Scientist: The target is the small subunit of exodeoxyribonuclease 7 from Desulfobacteraceae, and the binder is a nanobody.

Target: MPRKKTFESTLMQLEEIVRELESGTLTLEESIKKFETGMACSKYCLQTLDKTEKKITLLMKDSQGDLVEEPFNHES

Starting nanobody: QVQLVESGGGLVQAGGSLRLSCAASGFTGDIFSMHWYRQAPGKEREWVAAIQADDGSTHYADSVKGRFTISRDNAKNTVYLQMNSLKPEDTAVYYCNVLAMPDDGPFDHYWGQGTQVTVSA

Computed backbone of the complex, before any changes:
């Protein structure tokens, strides 16, 4: 798993970037740089969440005996 | 911290070729994307090319498509810009830029100091 401090600090950075972009106070060049940085922060956070979700889903399938035929799983 | 060292600029005749290099030194964090930009005197800074670190996909400005190729060396923290069929309008200072997260800091843009490319008629 990614380290929680790095994920949390990146999420906080993304939140601050969004506030700055929404404030209307940035020059054009500042806005372009902030937007690019926000995209990188967002991509990192989403990739981290996706990896975590996949690990949790695998563990839940193992605890259910791997034979569940429910519609949202394709195990049957 | 990421530090960027550009090389390969110079004076060349129209129709000639140059290869720019950008070596990241002190790299300890994740690089998300690497870019080349250029700026001619009295003009707006212009994006030239990008390469994504995660899948290696490349993108180019229309003005350089088919003439310039961005690439990276997987064994080194180095990105290249191969410039072929150079034209006088390619004359500019070329900047390397990376978007990266160092171990002890936030995501940020890191810029090289630039390398001059001059294309004479």
């Amino acid at each position: 798993m990614p380290r929680k401090k790095t994920f949390e600090s990146t999420l906080m950075q993304l939140e601050e970037i969004v506030r700055e972009l929404e404030s209307g106070t940035l020059t054009l060049e500042e806005s372009i740089k902030k937007f690019e940085t926000g995209m990188a922060c967002s991509k990192y956070c989403l990739q981290t969440l996706d990896k975590t979700e996949k690990k949790i889903t695998l563990l839940m399938k193992d605890s259910q005996g791997d034979l569940v035929e429910e519609p949202f799983n394709h195990e049957s | 911290q990421v530090q960027l060292v550009e090389s390969g600029g110079g004076l060349v005749q129209a129709g000639g070729s140059l290869r720019l290099s950008c070596a990241a030194s002190g790299f300890t964090g994740d690089i998300f994307s690497m870019h080349w930009y250029r700026q001619a005197p009295g003009k707006e800074r212009e994006w030239v090319a990008a390469i994504q670190a995660d899948d290696g996909s490349t993108h180019y400005a229309d003005s350089v498509k088919g003439r310039f190729t961005i690439s990276r060396d997987n064994a080194k923290n180095t990105v290249y810009l191969q410039m072929n069929s150079l034209k006088p309008e390619d004359t500019a200072v070329y900047y390397c830029n990376v978007l990266a997260m160092p171990d002890d800091g936030p995501f940020d843009h890191y810029w090289g100091q630039g390398t001059q490319v001059t294309v004479s008629a």

Where is the site?

Colleague: On the target's helices, spanning Thr6, Thr10, Gln13 and a stretch from Lys33 to Tyr44. Numbering is sequential along each chain, with no antibody scheme. All structures and binding outcomes here are predicted, not measured.

Scientist: With the starting nanobody as the template, what does serine in place of Pro106, in CDR3, do?

Colleague: Predicted binding is essentially unchanged. Proline rests against the target's Gln13, whereas serine only grazes it, so that contact seems to matter little.

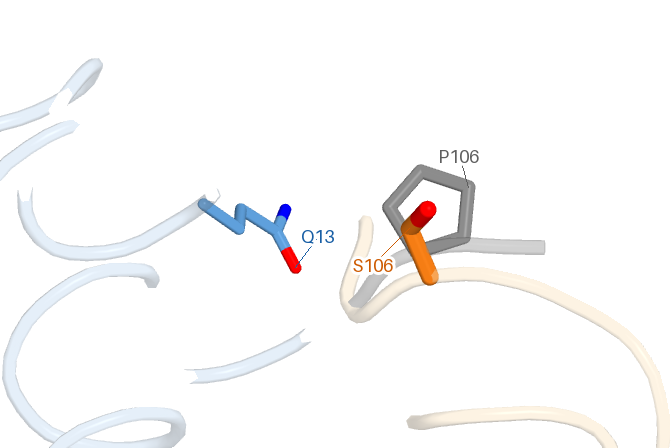
Serine in place of Pro106 near target Gln13, with the old side chain gray, the new one orange and target residues blue. Only one of the repeated predictions is pictured each time, with dashes for its possible hydrogen bonds; the text counts only contacts that most of the models share.

Scientist: And lysine in place of Gln52, in CDR2?

Colleague: The mutation is predicted to be neutral. Glutamine has no persistent target contact to lose, though the mutant's own pose is uncertain.

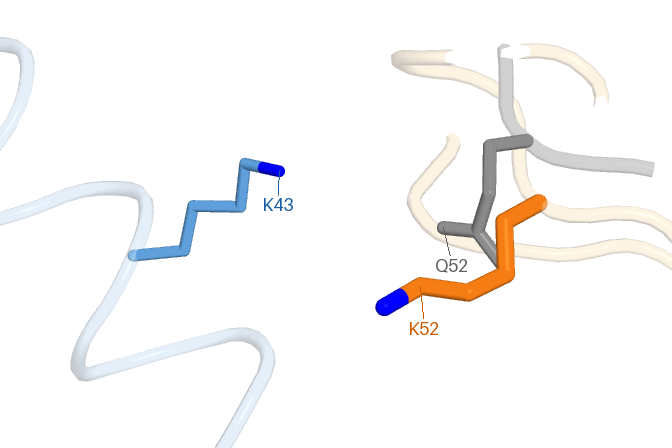
Lysine in place of Gln52, with target Lys43.

Scientist: What about alanine in place of Phe32 in CDR1, with glutamine in place of Met101 and leucine in place of Phe107 in CDR3?

Colleague: Predicted binding is weaker, with no reliable pose. In the template, Phe32 lies against the target's Ala40 and Lys43, Met101 against Thr6 and Tyr44, and Phe107 against Thr10, Ala40, Cys41 and Tyr44. Losing hydrophobic surface is a plausible cause, but no single mutation can be blamed.

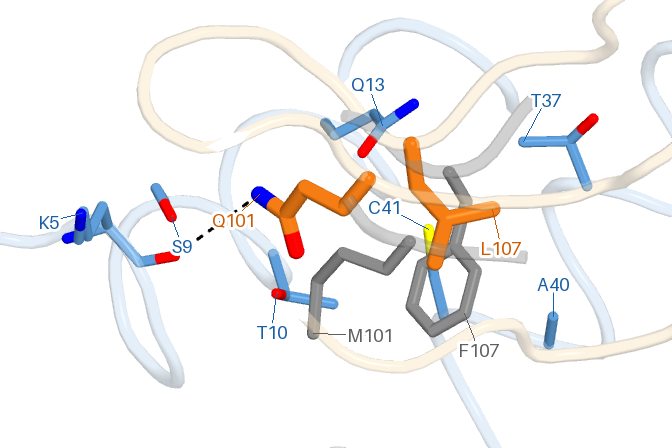
Leucine 107 and glutamine 101, with target residues including Thr10, Ala40 and Cys41.

Scientist: Asparagine in place of Asp54 in CDR2, with isoleucine in place of Leu99 and tyrosine in place of Phe107 in CDR3?

Colleague: These are predicted to impair binding, and the pose is unresolved. Asparagine cannot keep Asp54's salt bridge to the target's Lys43. Isoleucine reshapes a side chain nestled against Glu36, Thr37 and Ala40, and tyrosine brings a hydroxyl to a largely nonpolar patch. Any could contribute.

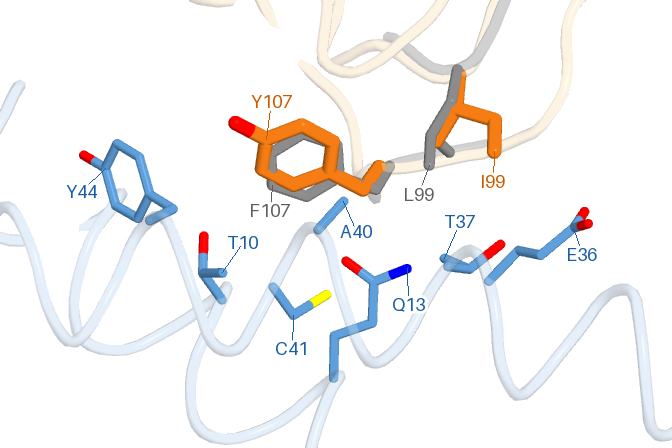
Tyrosine 107 and isoleucine 99, with target residues including Thr37, Ala40 and Tyr44.

Scientist: Tyrosine in place of His109, in CDR3?

Colleague: Predicted binding is greatly improved, and this becomes the template. Like histidine, tyrosine leans on the target's Lys33 and Glu36 and hydrogen-bonds to Glu36, though the bond to Lys33's backbone disappears. In CDR1, Phe32 gains a contact with Glu36, and Ser33 a hydrogen bond to it. The larger ring may seat the nanobody better around that glutamate.

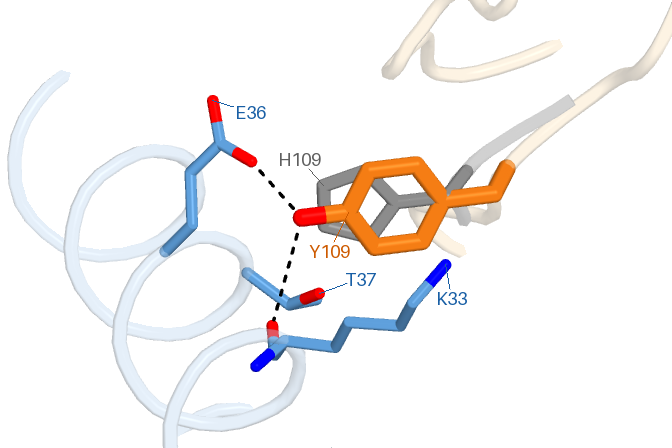
Tyrosine in place of His109, with target Lys33, Glu36 and Thr37.

Scientist: Isoleucine in place of Leu99, glycine in place of Asp103 and phenylalanine in place of Tyr109, all in CDR3?

Colleague: Predicted binding is much weaker, and no dependable pose emerges. Phenylalanine lacks the hydroxyl for bonding to the target's Glu36. But isoleucine may also fit poorly, and glycine could loosen the loop, although Asp103 has no lasting target contact.

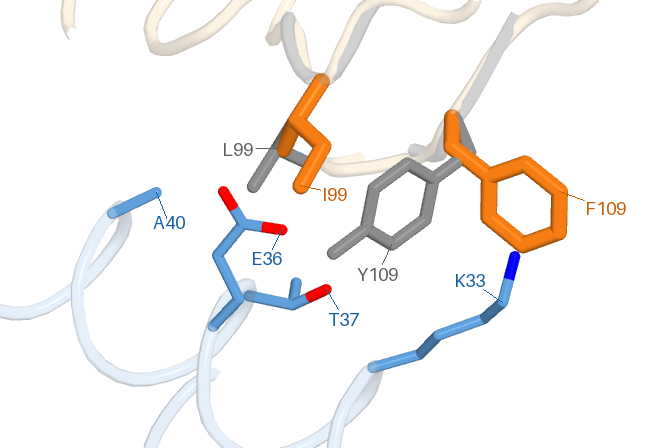
Phenylalanine 109 and isoleucine 99, overlaid on the template's pose, with target Lys33, Glu36, Thr37 and Ala40.

Scientist: Arginine in place of His35, in CDR1?

Colleague: That is predicted to destabilize the complex. A hydrogen bond to the target's Glu36 becomes a salt bridge, but Phe32 and Ser33 lose their contacts with that glutamate. In this setting, the longer side chain may disturb its neighbours.

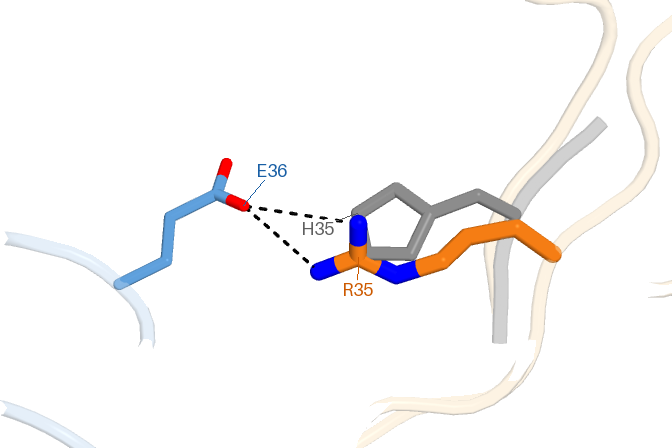
Arginine in place of His35, with target Glu36.

Scientist: Suppose arginine in place of His35 comes with tyrosine in place of Phe32 and valine in place of Pro106?

Colleague: Predicted binding is about the same as the template's. Arginine again pairs with the target's Glu36, tyrosine keeps phenylalanine's contacts with Glu36, Met39, Ala40 and Lys43, and valine reaches Ser9 as well as Gln13. One or both companions apparently offset the arginine's cost.

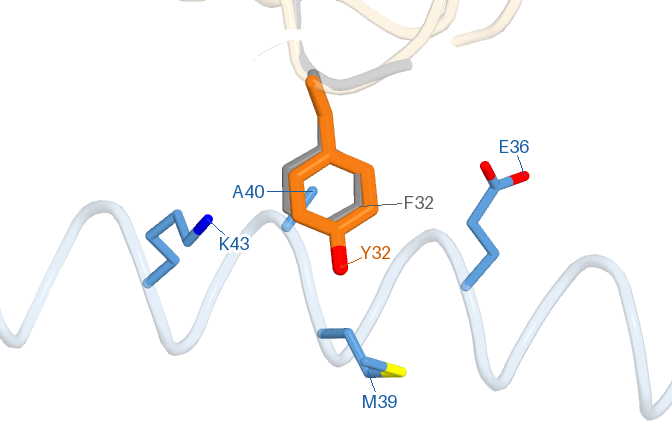
Tyrosine in place of Phe32, with target Glu36, Met39, Ala40 and Lys43.

Scientist: Asparagine in place of Asp54, phenylalanine in place of Leu99 and histidine in place of Phe107?

Colleague: Predicted binding is reduced, and the pose shifts. Phenylalanine keeps leucine's partners, but histidine retains only the target's Ala40, and asparagine trades Lys43 for Met39. The binder's Phe32 leaves Glu36, and Pro106 leaves Gln13. A new salt bridge from its Asp30 to Lys43, and hydrogen bonds from its Tyr37 to Glu29 and Lys33, seem not to compensate.

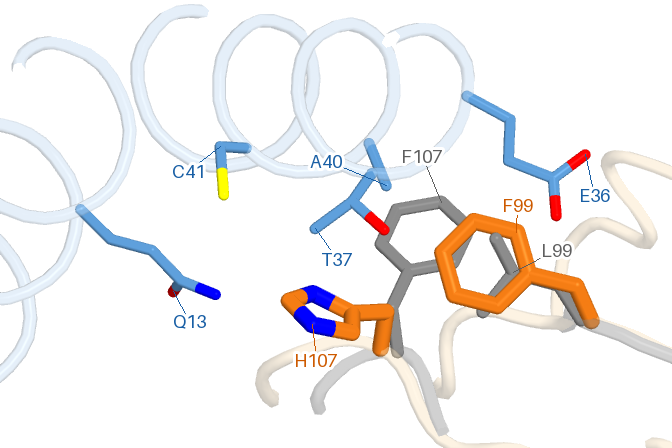
Histidine 107 and phenylalanine 99, with the old binder overlaid on the new pose and target residues including Glu36 and Ala40.

Scientist: Leucine in place of Phe107, by itself?

Colleague: It is predicted to be strongly deleterious, leaving no trustworthy pose. Phenylalanine spans the target's Thr10, Ala40, Cys41 and Tyr44, while its backbone hydrogen-bonds to Gln13. Leucine is also hydrophobic, so the ring's size and flat shape probably matter.

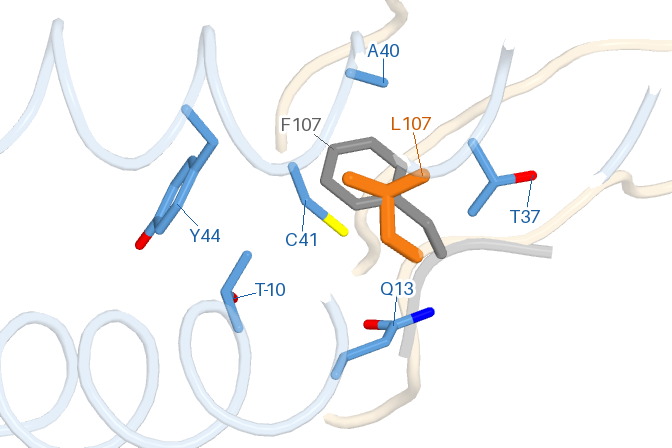
Leucine in place of Phe107, with target residues including Thr10, Ala40, Cys41 and Tyr44.

Scientist: Asparagine in place of Asp54, isoleucine in place of Leu99 and, also in CDR3, serine in place of Pro102?

Colleague: Predicted binding is sharply reduced, without a credible pose. The charge facing the target's Lys43 is gone, and isoleucine branches closer to the backbone than leucine. Pro102 has no steady contact but may stiffen the loop. These effects cannot be separated.

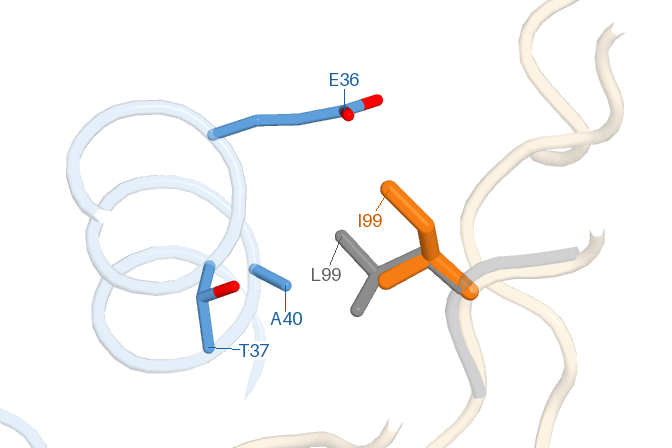
Isoleucine in place of Leu99, overlaid on the template's pose, with target Glu36, Thr37 and Ala40.

Scientist: Isoleucine in place of Met101, asparagine in place of Asp104 and leucine in place of Phe107, all in CDR3?

Colleague: They are predicted to impair binding severely. Isoleucine still meets the target's Tyr44, and position 104 stays without a regular partner. Leucine keeps Ala40, Cys41 and the backbone bond to Gln13 but loses Thr10 and Tyr44, consistent with its effect alone. The binder's Phe32 also slips off Glu36 and Met39, and Asp54 packs less against Lys43.

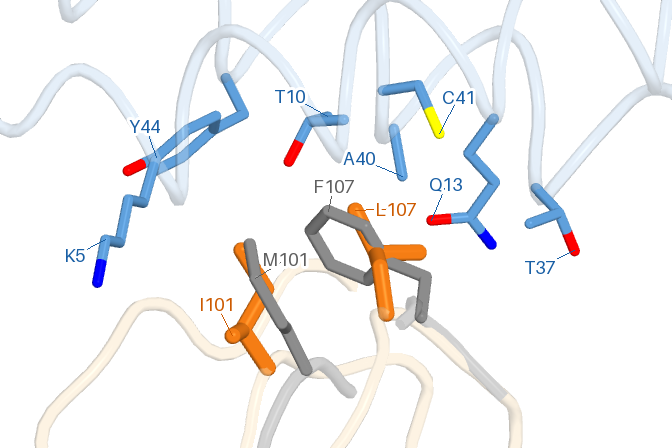
Leucine 107 and isoleucine 101, with target residues including Thr10, Cys41 and Tyr44.

Scientist: Glutamate in place of Asp103, alanine in place of Pro106 and isoleucine in place of Tyr109?

Colleague: Predicted binding is far weaker, and the placement is uncertain. Isoleucine has neither a ring to lay against the target's Lys33 nor a hydroxyl for Glu36. That makes it the likeliest cause, though it is not isolated.

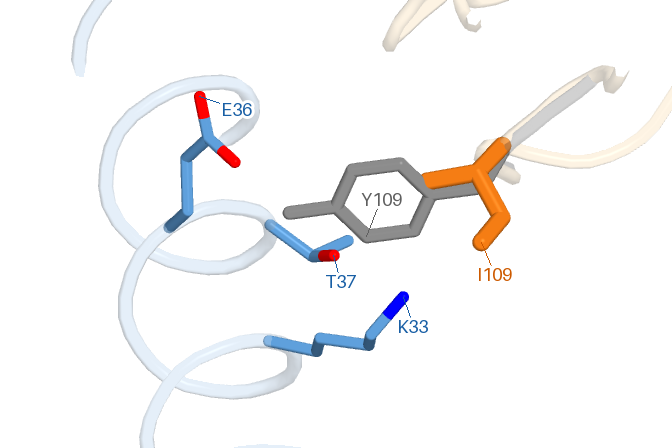
Isoleucine in place of Tyr109, overlaid on the template's pose, with target Lys33, Glu36 and Thr37.

Scientist: Asparagine in place of Asp30 and arginine in place of His35 in CDR1, with glycine in place of Ala53 in CDR2?

Colleague: Together they are predicted to stabilize the complex, and all three enter the template. Arginine forms its salt bridge to the target's Glu36, this time with Phe32 and Ser33 keeping their contacts. Glycine's backbone gains a hydrogen bond to Lys43 as Asp54 lets go of that lysine. Position 30 still just brushes Tyr44. Glycine's flexibility may help the loops settle, but the credit belongs to the combination.

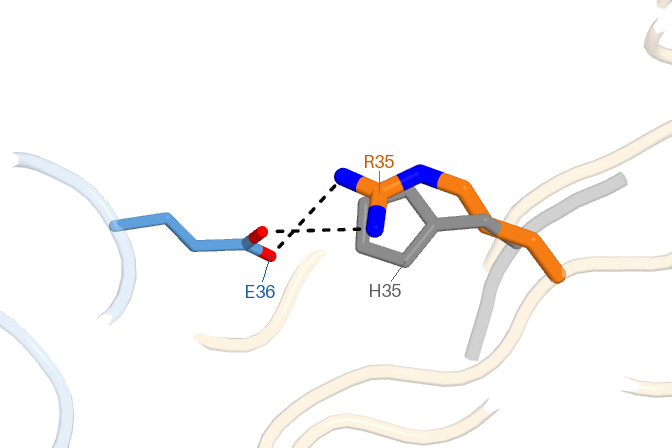
Arginine in place of His35, beside target Glu36.

Scientist: Lysine in place of Phe32, glycine in place of Ser33 and leucine in place of Tyr109?

Colleague: This mutant is predicted to destabilize the complex greatly, and has no clear pose. Both side chains at 33 and 109 lose the ability to hydrogen-bond to the target's Glu36, while lysine replaces a ring with a positive charge near Lys43. Each could be costly.

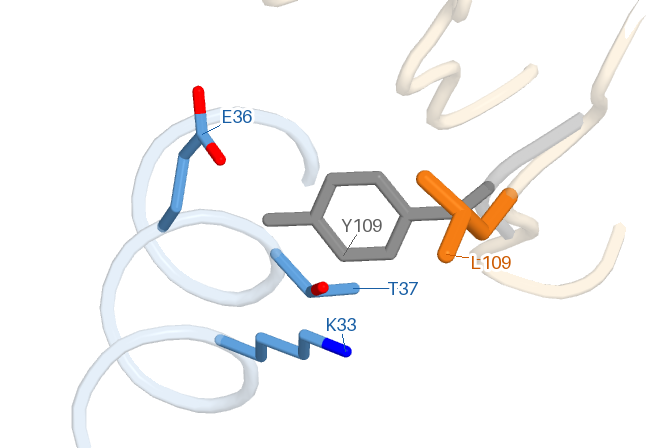
Leucine in place of Tyr109, overlaid on the template's pose, with target Lys33, Glu36 and Thr37.

Scientist: Alanine in place of Pro106, alone?

Colleague: The change is predicted to be neutral, so the template stays. Alanine touches the target's Gln13 as proline does, again suggesting a tolerant position.

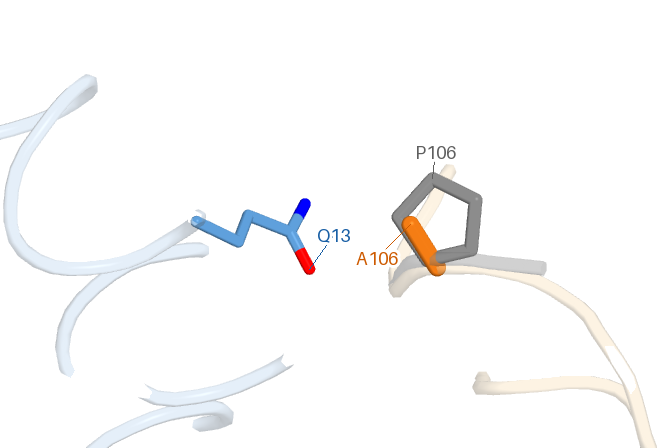
Alanine in place of Pro106, with target Gln13.

Scientist: Which design is best overall?

Colleague: The one carrying Asn30, Arg35, Gly53 and Tyr109. Its predicted binding is far stronger than the starting nanobody's, with moderate confidence in the interface.

Final nanobody: QVQLVESGGGLVQAGGSLRLSCAASGFTGNIFSMRWYRQAPGKEREWVAAIQGDDGSTHYADSVKGRFTISRDNAKNTVYLQMNSLKPEDTAVYYCNVLAMPDDGPFDYYWGQGTQVTVSA

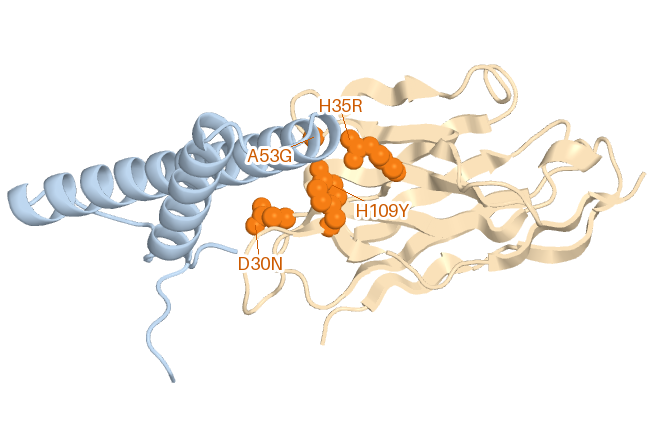
The final complex, with the target pale blue, the binder pale orange and side chains differing from the start as orange spheres.

Scientist: So what does this target want from a binder?

Colleague: The predictions favor phenylalanine at binder position 107, covering the target's Thr10, Ala40, Cys41 and Tyr44, and tyrosine at 109, against Lys33 and Glu36. The binder's Leu99, Met101 and an aromatic ring at 32 complete the packing, though none is varied alone. The target's Glu36 is the polar hub, engaged by Ser33, Arg35 and Tyr109, while the backbone of Gly53 meets Lys43. Position 106 accepts serine or alanine.

The predictions disfavor leucine at 107 and, less certainly, giving up Tyr109 or putting isoleucine at 99. They also argue against adding a salt bridge at the expense of neighbouring contacts: Arg35 features in a predicted gain only together with Asn30 and Gly53.